Shaping an antibody interface against a DUF2492 family protein

The surface that the binder covers on its target, a DUF2492 family protein, comprises two helical stretches, the loop between them and a second loop from later in the chain. The binder is an antibody Fv with a heavy chain (HC) and a light chain (LC). All structures here are predicted, and all effects on binding are computed from them rather than measured.

Target sequence: MSSIHGHEVLQMMLASGESFTTEQLISTIEARFGSAARFHTCSAENMTASMLVQFLSERGKFIPHDTGFTTSASKICQH

Starting design: VH: QVQLVQSGAEVKKPGASVKVSCKAFGYTFTSYAIHWVRQAPGQGLEWVGWINPRDGRTNYAQKFQGRVTMTRDTSISTAYMELSRLRSDDTAVYYCARLIVVLLAEDIWGQGTMVTVSS VL: DIQMTQSPSSVSASVGDRVTIACRASESVSSNLNWYQQRPGKAPQLLIYAASNLQSGVPSRFSGSGSGTDFTLTINSLQPEDFATYYCQQVYSLPLTFGGGTKLEIK

Computed backbone of the complex, before any changes:
């Protein structure tokens, strides 16, 4: 199975205009890419959806709001 | 029943502004983004932007940046799109819609609002 | 911005025909592509989401395929109610651009 880059998830969030809880985002990623899918970034590999969401959160890729989080174009473009 | 109901047709002169309303029924208004899409007579569909009703965040297509403002009033489950400095080529039907981008729900489109800009 | 090119711009066909409509993106949109049907004077209605998933209530004679840059909508055994305009839309990258449309007319 090919690995999916984490920026695909950030791009998906931005295009949608939606806010996500952690549970909603994990469920959405699994529905979109499959529950067996694996994810990577430049500095991490072989992550589940749950691990990816935590990784992106720890790297400051999400913007928190009252009942969830979003992302922005500037977060996707960061190197 | 789940629906989006828009305000009625508008006739405007060049240089004026128009504000179109879009009221949601039958679902939790703050759970889904509202997208605005327009269609000039006899032409295709053009995405204008989205608003997140929960927090008011917006994103506009570059073409409309500086002329469009999207807002909402969550107490009445209503989204608004205001377009300023109107030109004749802004004549179009303006739709609000709940689109399927990420969340798996049915798409819902308003009935459309005709905005006619003529001198 | 990602440009979406539909072809043909119009097609003339008879009831019972098989029709294919193409949509090409100027850069990869993965599988983030929706197909819509629009009848005259009406709002668009979703047929296909994520390139190949049939929306609930849409007849099985509609199908979608493709990924990346090249996508196809197929209508098997055309029915009288299928004469409408069809649009693709990429939902990958803002702004969420539409194809120019394909008008399906009765022969």
């Amino acid at each position: 199975m090919s690995s999916i880059h984490g920026h695909e998830v950030l791009q998906m969030m931005l295009a949608s205009g939606e806010s996500f809880t952690t549970e909603q985002l994990i469920s959405t990623i699994e529905a979109r890419f499959g529950s067996a899918a694996r994810f990577h970034t430049c500095s991490a590999e072989n992550m589940t959806a749950s691990m990816l969401v935590q990784f992106l959160s720890e790297r400051g890729k999400f913007i928190p709001h009252d009942t969830g989080f979003t992302t922005s174009a500037s977060k996707i473009c960061q190197h | 029943q789940v629906q989006l109901v828009q305000s009625g047709a508008e006739v405007k002169k060049p240089g004026a502004s128009v504000k179109v309303s879009c009221k949601a029924f039958g679902y939790t208004f703050t759970s889904y983004a509202i997208h605005w899409v327009r269609q000039a007579p006899g032409q295709g569909l053009e995405w204008v932007g989205w608003i997140n009703p929960r927090d008011g965040r917006t994103n506009y297509a570059q073409k409309f940046q500086g002329r469009v403002t999207m807002t909402r009033d969550t107490s009445i489950s209503t989204a608004y799109m205001e377009l300023s400095r109107l030109r004749s080529d802004d004549t179009a039907v303006y739709y609000c819609a709940r689109l399927i981008v990420v969340l798996l729900a049915e798409d819902i489109w308003g009935q459309g609002t005709m905005v006619t800009v003529s001198s | 911005d990602i440009q979406m090119t539909q072809s043909p711009s119009s097609v003339s066909a008879s009831v019972g025909d098989r029709v294919t409509i193409a949509c090409r993106a100027s850069e990869s949109v993965s599988s983030n592509l929706n197909w819509y049907q629009q009848r005259p004077g009406k709002a668009p209605q979703l047929l296909i989401y994520a390139a190949s998933n049939l929306q609930s209530g849409v007849p099985s004679r509609f199908s979608g395929s493709g990924s990346g840059t090249d996508f196809t909508l197929t209508i098997n055994s055309l029915q009288p109610e299928d004469f409408a305009t069809y649009y693709c839309q990429q939902v990958y990258s803002l702004p969420l651009t539409f194809g120019g449309g394909t008008k399906l007319e009765i022969k």

Numbering runs sequentially along each chain and follows no antibody scheme. Binder residues carry HC or LC, and unprefixed residues belong to the target. At the start, CDR-H3 lies against M12, A15, S16, F20 and T28. CDR-H1 and CDR-H2 meet the loop at G17, with CDR-H2 also reaching H65 to T70, while the light chain contacts Q11, L14, A15 and R32. Each candidate is built on the best design so far, called the template, and compared with it.

First, HC R57Y is examined, and predicted binding is diminished by it. This CDR-H2 arginine rests on T70, whereas the tyrosine rests on S72. A hydrogen bond appears between HC-distant LC Y92 and E8, but the rigid ring seems a poor substitute for a long, flexible, charged side chain. The starting design remains the template.

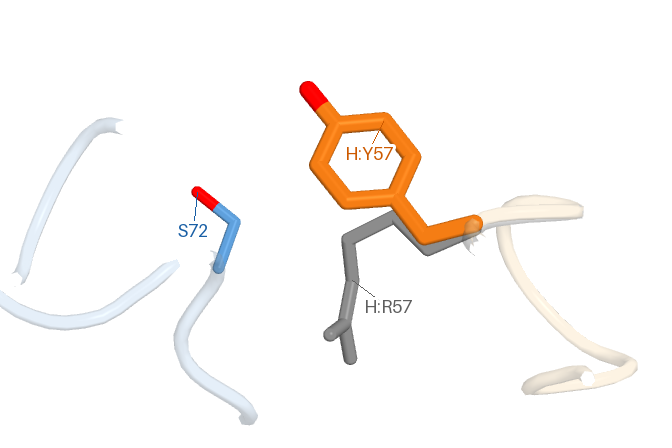
HC R57Y near target S72, with the old binder laid onto the new pose, the old side chain gray, the new one orange and the target blue. Only one of the repeated predictions is pictured each time, with dashes for its possible hydrogen bonds; the text goes by what most predictions agree on, which may be fewer bonds.

When LC S93Y is introduced, the modelled complex is tighter. The CDR-L3 serine hardly reaches Q11, while the tyrosine lies against it, probably burying more of the helix surface. Elsewhere, LC Y92 gains contact with M12 and HC L103 with F20, HC W50 moves its hydrogen bond from the backbone of L14 to that of A15, and HC A33 loses its backbone bond to E18. This candidate becomes the template.

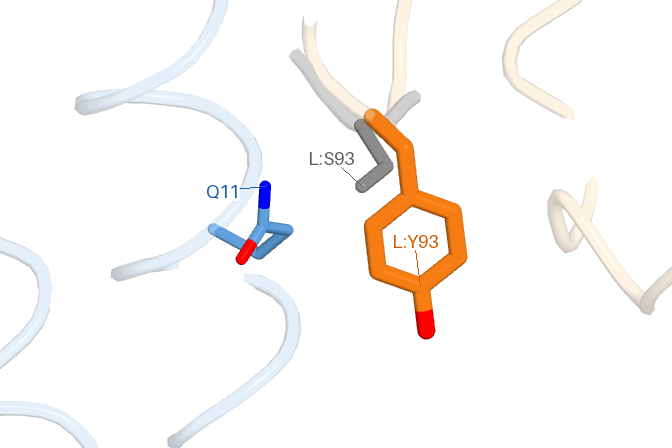
LC S93Y beside target Q11.

When HC A33R, HC R57N and LC V91W are introduced into the template, predicted binding is greatly weakened. The original residues touch G17, T70 and, faintly, A15, respectively. The candidate cannot be placed reliably on the target, so its contacts are unknown. Crowding by the arginine or tryptophan is plausible, but no single replacement can be blamed.

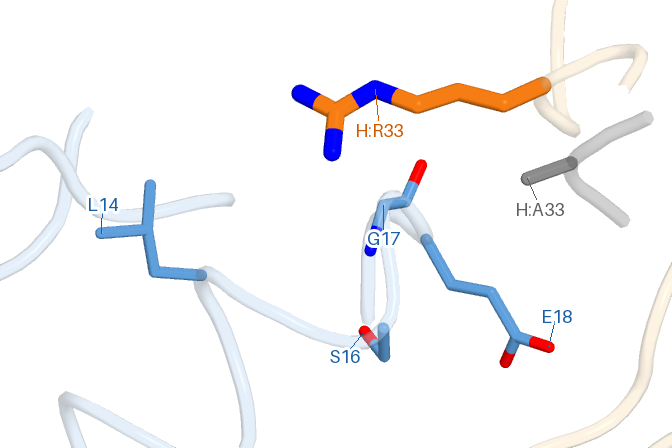
HC A33R with target L14, S16, G17 and E18.

Here HC A33V, HC V102R and LC Y92R are examined together, and computed binding is sharply diminished. HC V33 touches E18 as well as G17. In CDR-H3, HC R102 leaves M12 and S16 and forms a salt bridge with E18, while LC R92 forms one with E8 and gives up Q11 and M12. Exposed charge pairs compete with water and may not repay the lost packing. The template stands.

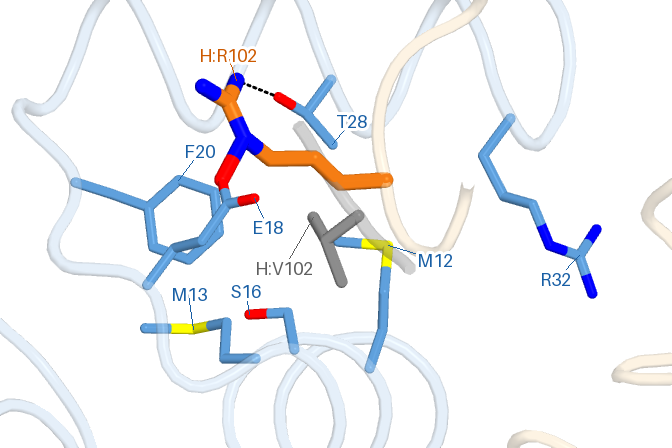
HC V102R among target M12, S16, E18 and F20.

When HC L103F is introduced, the complex is predicted to be about as tight as before. Both hydrophobic side chains lie on E18 and F20, though the ring drops Q24. Gains elsewhere, including a hydrogen bond from HC R57 to S19, appear to balance this and the parting of LC Y92 from M12. The template keeps its leucine.

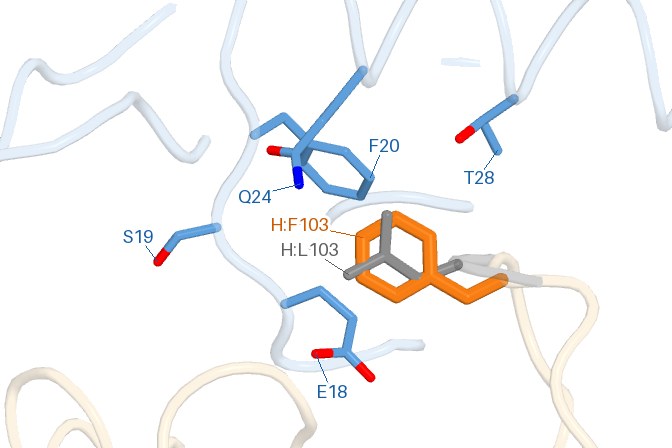
HC L103F with target E18, F20 and Q24.

When HC N52R is introduced into the template, modelled binding is much weakened. The short CDR-H2 asparagine hydrogen-bonds to S19 and the backbone of G17. Arginine loses both bonds and leans on E18 and T70, and HC R57 loses its own contact with T70. The longer side chain probably overshoots the polar groups that the amide reaches.

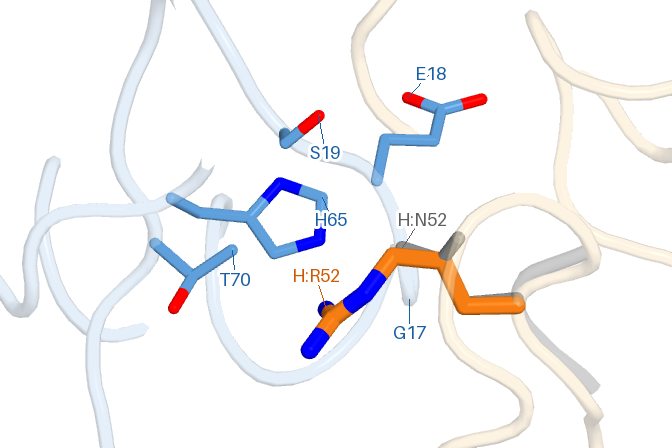
HC N52R with target G17, E18, S19 and T70.

Next come HC D55G, HC V102W and LC Y92D, and predicted binding is greatly diminished by them. The tryptophan spreads over a broad patch including V9, M12, F20, I29 and F33, and the glycine backbone bonds to D66. However, LC D92 retains only hydrogen bonds to Q11, without the ring's packing, and both HC V101 and LC A50 lose R32. A wider footprint at one position evidently does not guarantee a better interface.

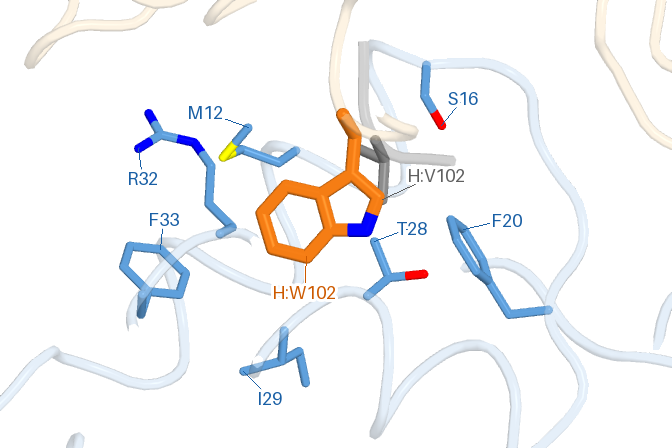
HC V102W among target M12, F20, T28, I29, R32 and F33.

When HC A33V, HC V102P and HC L103R are introduced, the computed complex is tighter. HC V33 adds E18 to its contact with G17. The two CDR-H3 residues leave the area around F20: the proline rests on A31, and both hydrogen-bond to R32 through their backbones. Proline restricts the backbone and may steady this arrangement. In CDR-H2, HC R54 gains a salt bridge with D66 and HC R57 trades T70 for H65 and the G17 backbone, although bonds to A15 and S19 are lost. The credit belongs to the set, and all three enter the template.

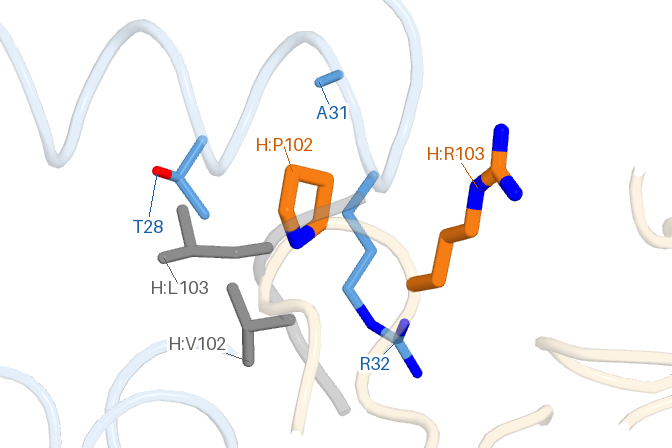
HC V102P and HC L103R with target T28, A31 and R32, the old binder laid onto the new pose.

When HC L104W is introduced into this template, predicted binding is severely weakened. The CDR-H3 leucine nestles among M12, A15, S16 and R32. Tryptophan bonds to the M12 backbone and reaches T28 but loses A15 and R32, suggesting that a large, flat ring fits here less well than a branched aliphatic chain.

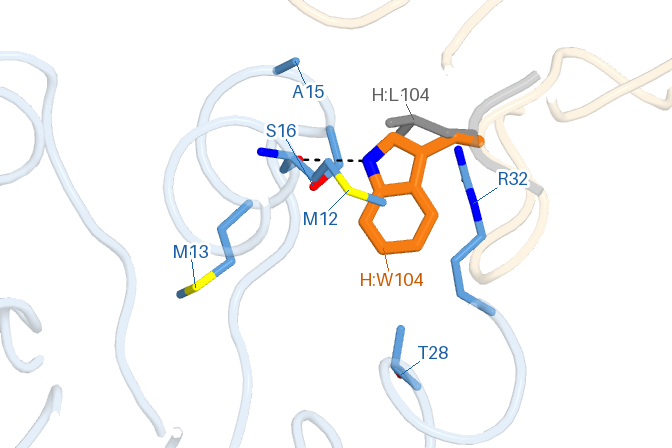
HC L104W among target M12, A15, S16, T28 and R32.

Here HC R103F, HC L104F and LC Y92R are examined, and expected binding falls steeply. In the template these positions bond to R32, fill the space beside M12, and cover E8 and Q11, respectively. No trustworthy arrangement of the new complex emerges, so there are no new contacts to explain the loss.

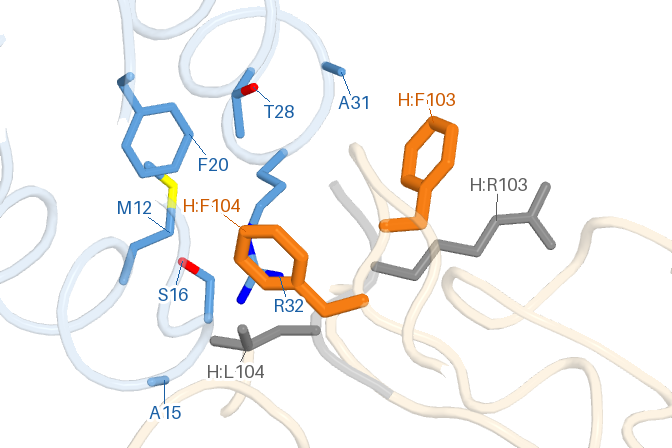
HC R103F and HC L104F with target M12, S16, F20 and R32.

When HC L99Y is introduced, the modelled complex is weaker. This CDR-H3 leucine sits against S16, which the tyrosine only grazes. HC L104 also loses A15 and S16, so the larger ring may disturb the packing of its own loop. The leucine stays.

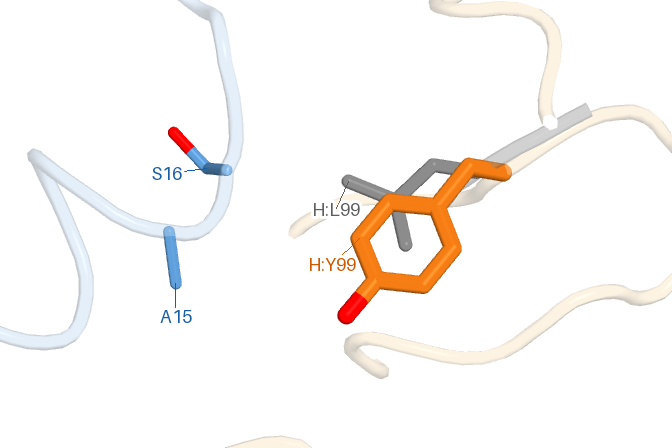
HC L99Y beside target A15 and S16.

When HC N52H, HC L99F and LC Y92H are introduced into the template, computed binding is greatly weakened. HC H52 exchanges the bond to G17 for contact with H65, and HC F99 finds no lasting partner, although LC H92 hydrogen-bonds to E8 and Q11. CDR-H3 also loses its backbone bonds to R32 and the contact of HC L104 with M12, which may outweigh the new polar contacts.

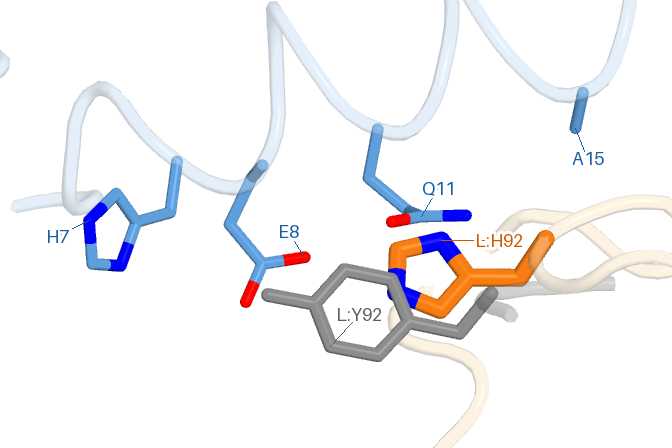
LC Y92H with target H7, E8, Q11 and A15.

Here HC D55S is examined, and predicted binding is strongly diminished by it. The CDR-H2 aspartate touches and hydrogen-bonds to H65, which the shorter serine scarcely reaches. The neighbouring salt bridge from HC R54 to D66 disappears too, so the carboxylate may help organize this part of the loop. It is retained.

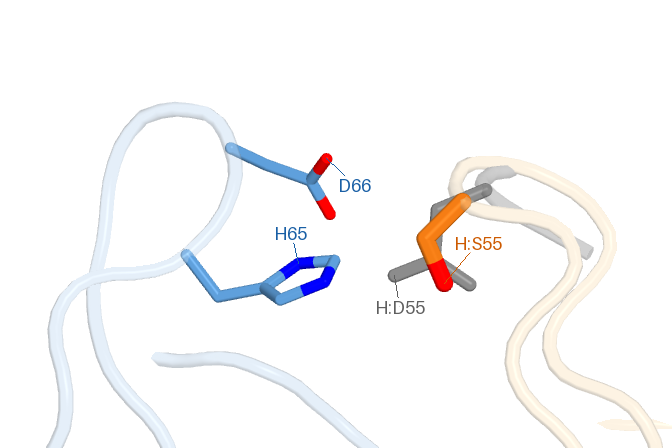
HC D55S beside target H65 and D66.

When LC L96F is introduced, the complex is predicted to be tighter. The CDR-L3 leucine only brushes A15, whereas phenylalanine settles against it. Alanine's small methyl group probably leaves room that the ring can fill. HC D55 loses its packing against H65 but keeps the hydrogen bond, and this candidate becomes the template.

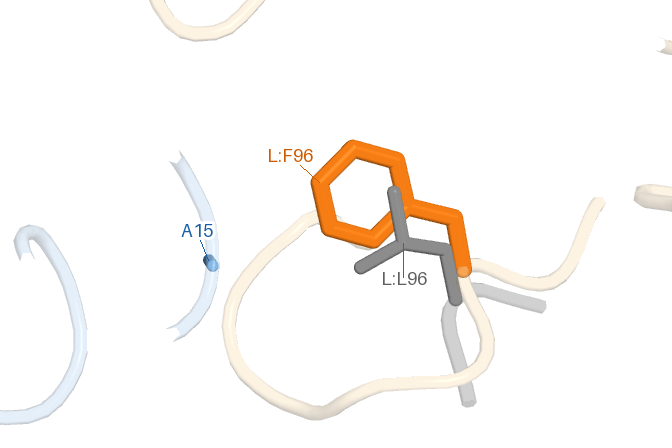
LC L96F beside target A15.

When HC V33G, HC V101F and LC N32E are introduced into the template, modelled binding is much weakened. The replacements remove a side chain lying on G17 and E18, enlarge one on S16, and put a charge on one that hydrogen-bonds to R32. Glutamate could in principle pair with that arginine, but the predicted placement is too uncertain to show this or to separate the causes.

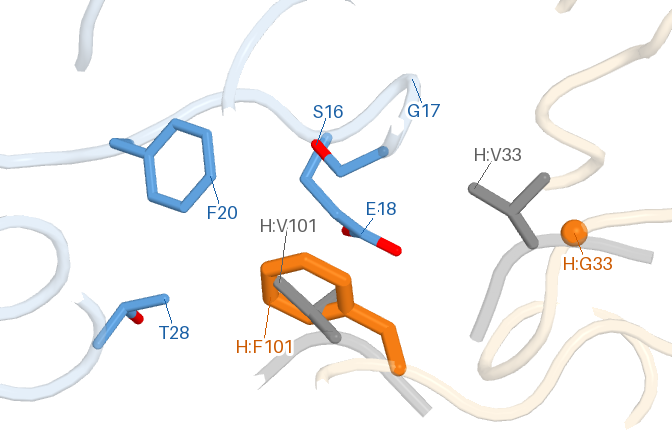
HC V101F and HC V33G with target S16, G17, E18 and F20.

Here HC Y32N, HC R57S and LC L94I are examined, and computed binding drops sharply. HC position 32 is marginal to E18 either way. HC S57 loses both the bond to the G17 backbone and the contact with H65, LC I94 leaves A15 and merely skims L14, and HC R54 loses a bond to S19. These losses together probably account for the decline.

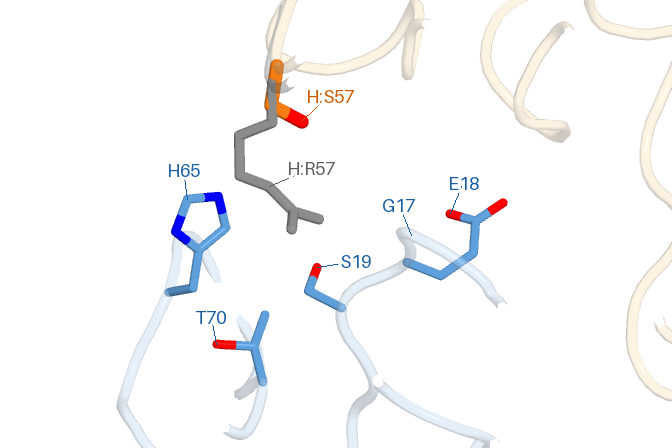
HC R57S with target G17, S19, H65 and T70.

When LC N32P is introduced, the predicted complex is far weaker. The CDR-L1 asparagine hydrogen-bonds to R32. Proline, with no polar side-chain group, makes only glancing contact and may also strain the loop. A new bond from LC Y92 to E8 does not appear to compensate.

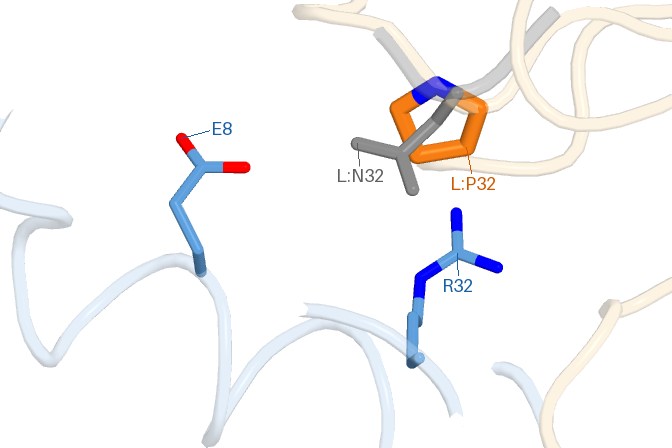
LC N32P with target E8 and R32.

When HC V101K is introduced into the template, expected binding is greatly weakened. The CDR-H3 valine lies against S16, while the lysine candidate yields no dependable model of the complex. A long, charged side chain may be hard to accommodate there, though no contacts confirm this.

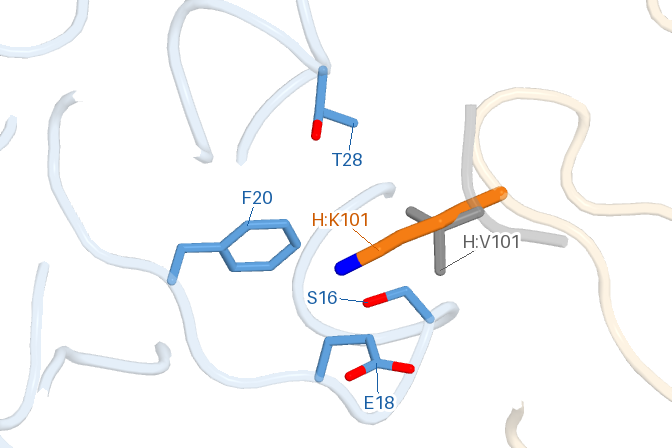
HC V101K with target S16, E18, F20 and T28.

The best design overall carries HC A33V, HC V102P, HC L103R, LC S93Y and LC L96F. Its interface is modelled with confidence, and it is predicted to bind far better than the starting design.

Final design: VH: QVQLVQSGAEVKKPGASVKVSCKAFGYTFTSYVIHWVRQAPGQGLEWVGWINPRDGRTNYAQKFQGRVTMTRDTSISTAYMELSRLRSDDTAVYYCARLIVPRLAEDIWGQGTMVTVSS VL: DIQMTQSPSSVSASVGDRVTIACRASESVSSNLNWYQQRPGKAPQLLIYAASNLQSGVPSRFSGSGSGTDFTLTINSLQPEDFATYYCQQVYYLPFTFGGGTKLEIK

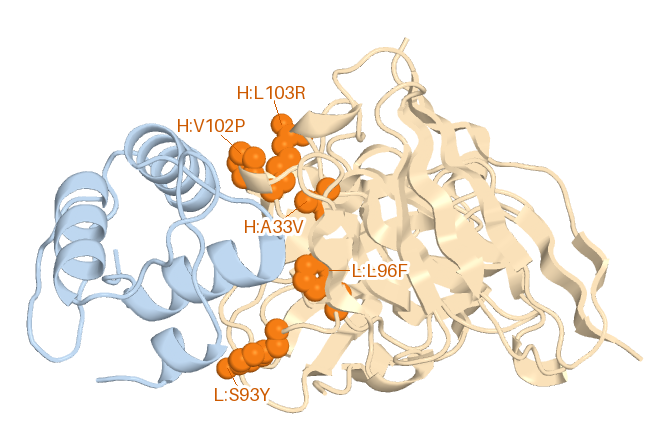
The whole final complex, with the target pale blue, the binder pale orange and the side chains that differ from the start as orange spheres.

On the helix from E8 to A15, the predictions favor aromatic packing from CDR-L3: LC Y92 over E8 and Q11, LC Y93 on Q11, and LC F96 joining LC L94 on A15. Around M12 and S16 they favor aliphatic side chains, namely HC L99, HC V101 and HC L104. R32 is best met by the amide of LC N32 and the backbones of HC P102 and HC R103, a pair favored as part of a set with HC V33 on G17 and E18. The target's loops call for polar groups of suitable reach, with HC N52 and HC R57 bonding to the G17 backbone, HC D55 to H65, and HC R54 to S19 and D66.

The predictions disfavor rings at HC 99 and HC 104, lysine at HC 101, and replacements that break the hydrogen bonds of HC N52, HC D55 or LC N32. Every candidate that replaces LC Y92 also fares poorly, though always alongside other changes. Added bulk is favored where the original residue falls just short of the helix, as at LC 93 and LC 96, and is best avoided where a side chain already sits snugly against S16.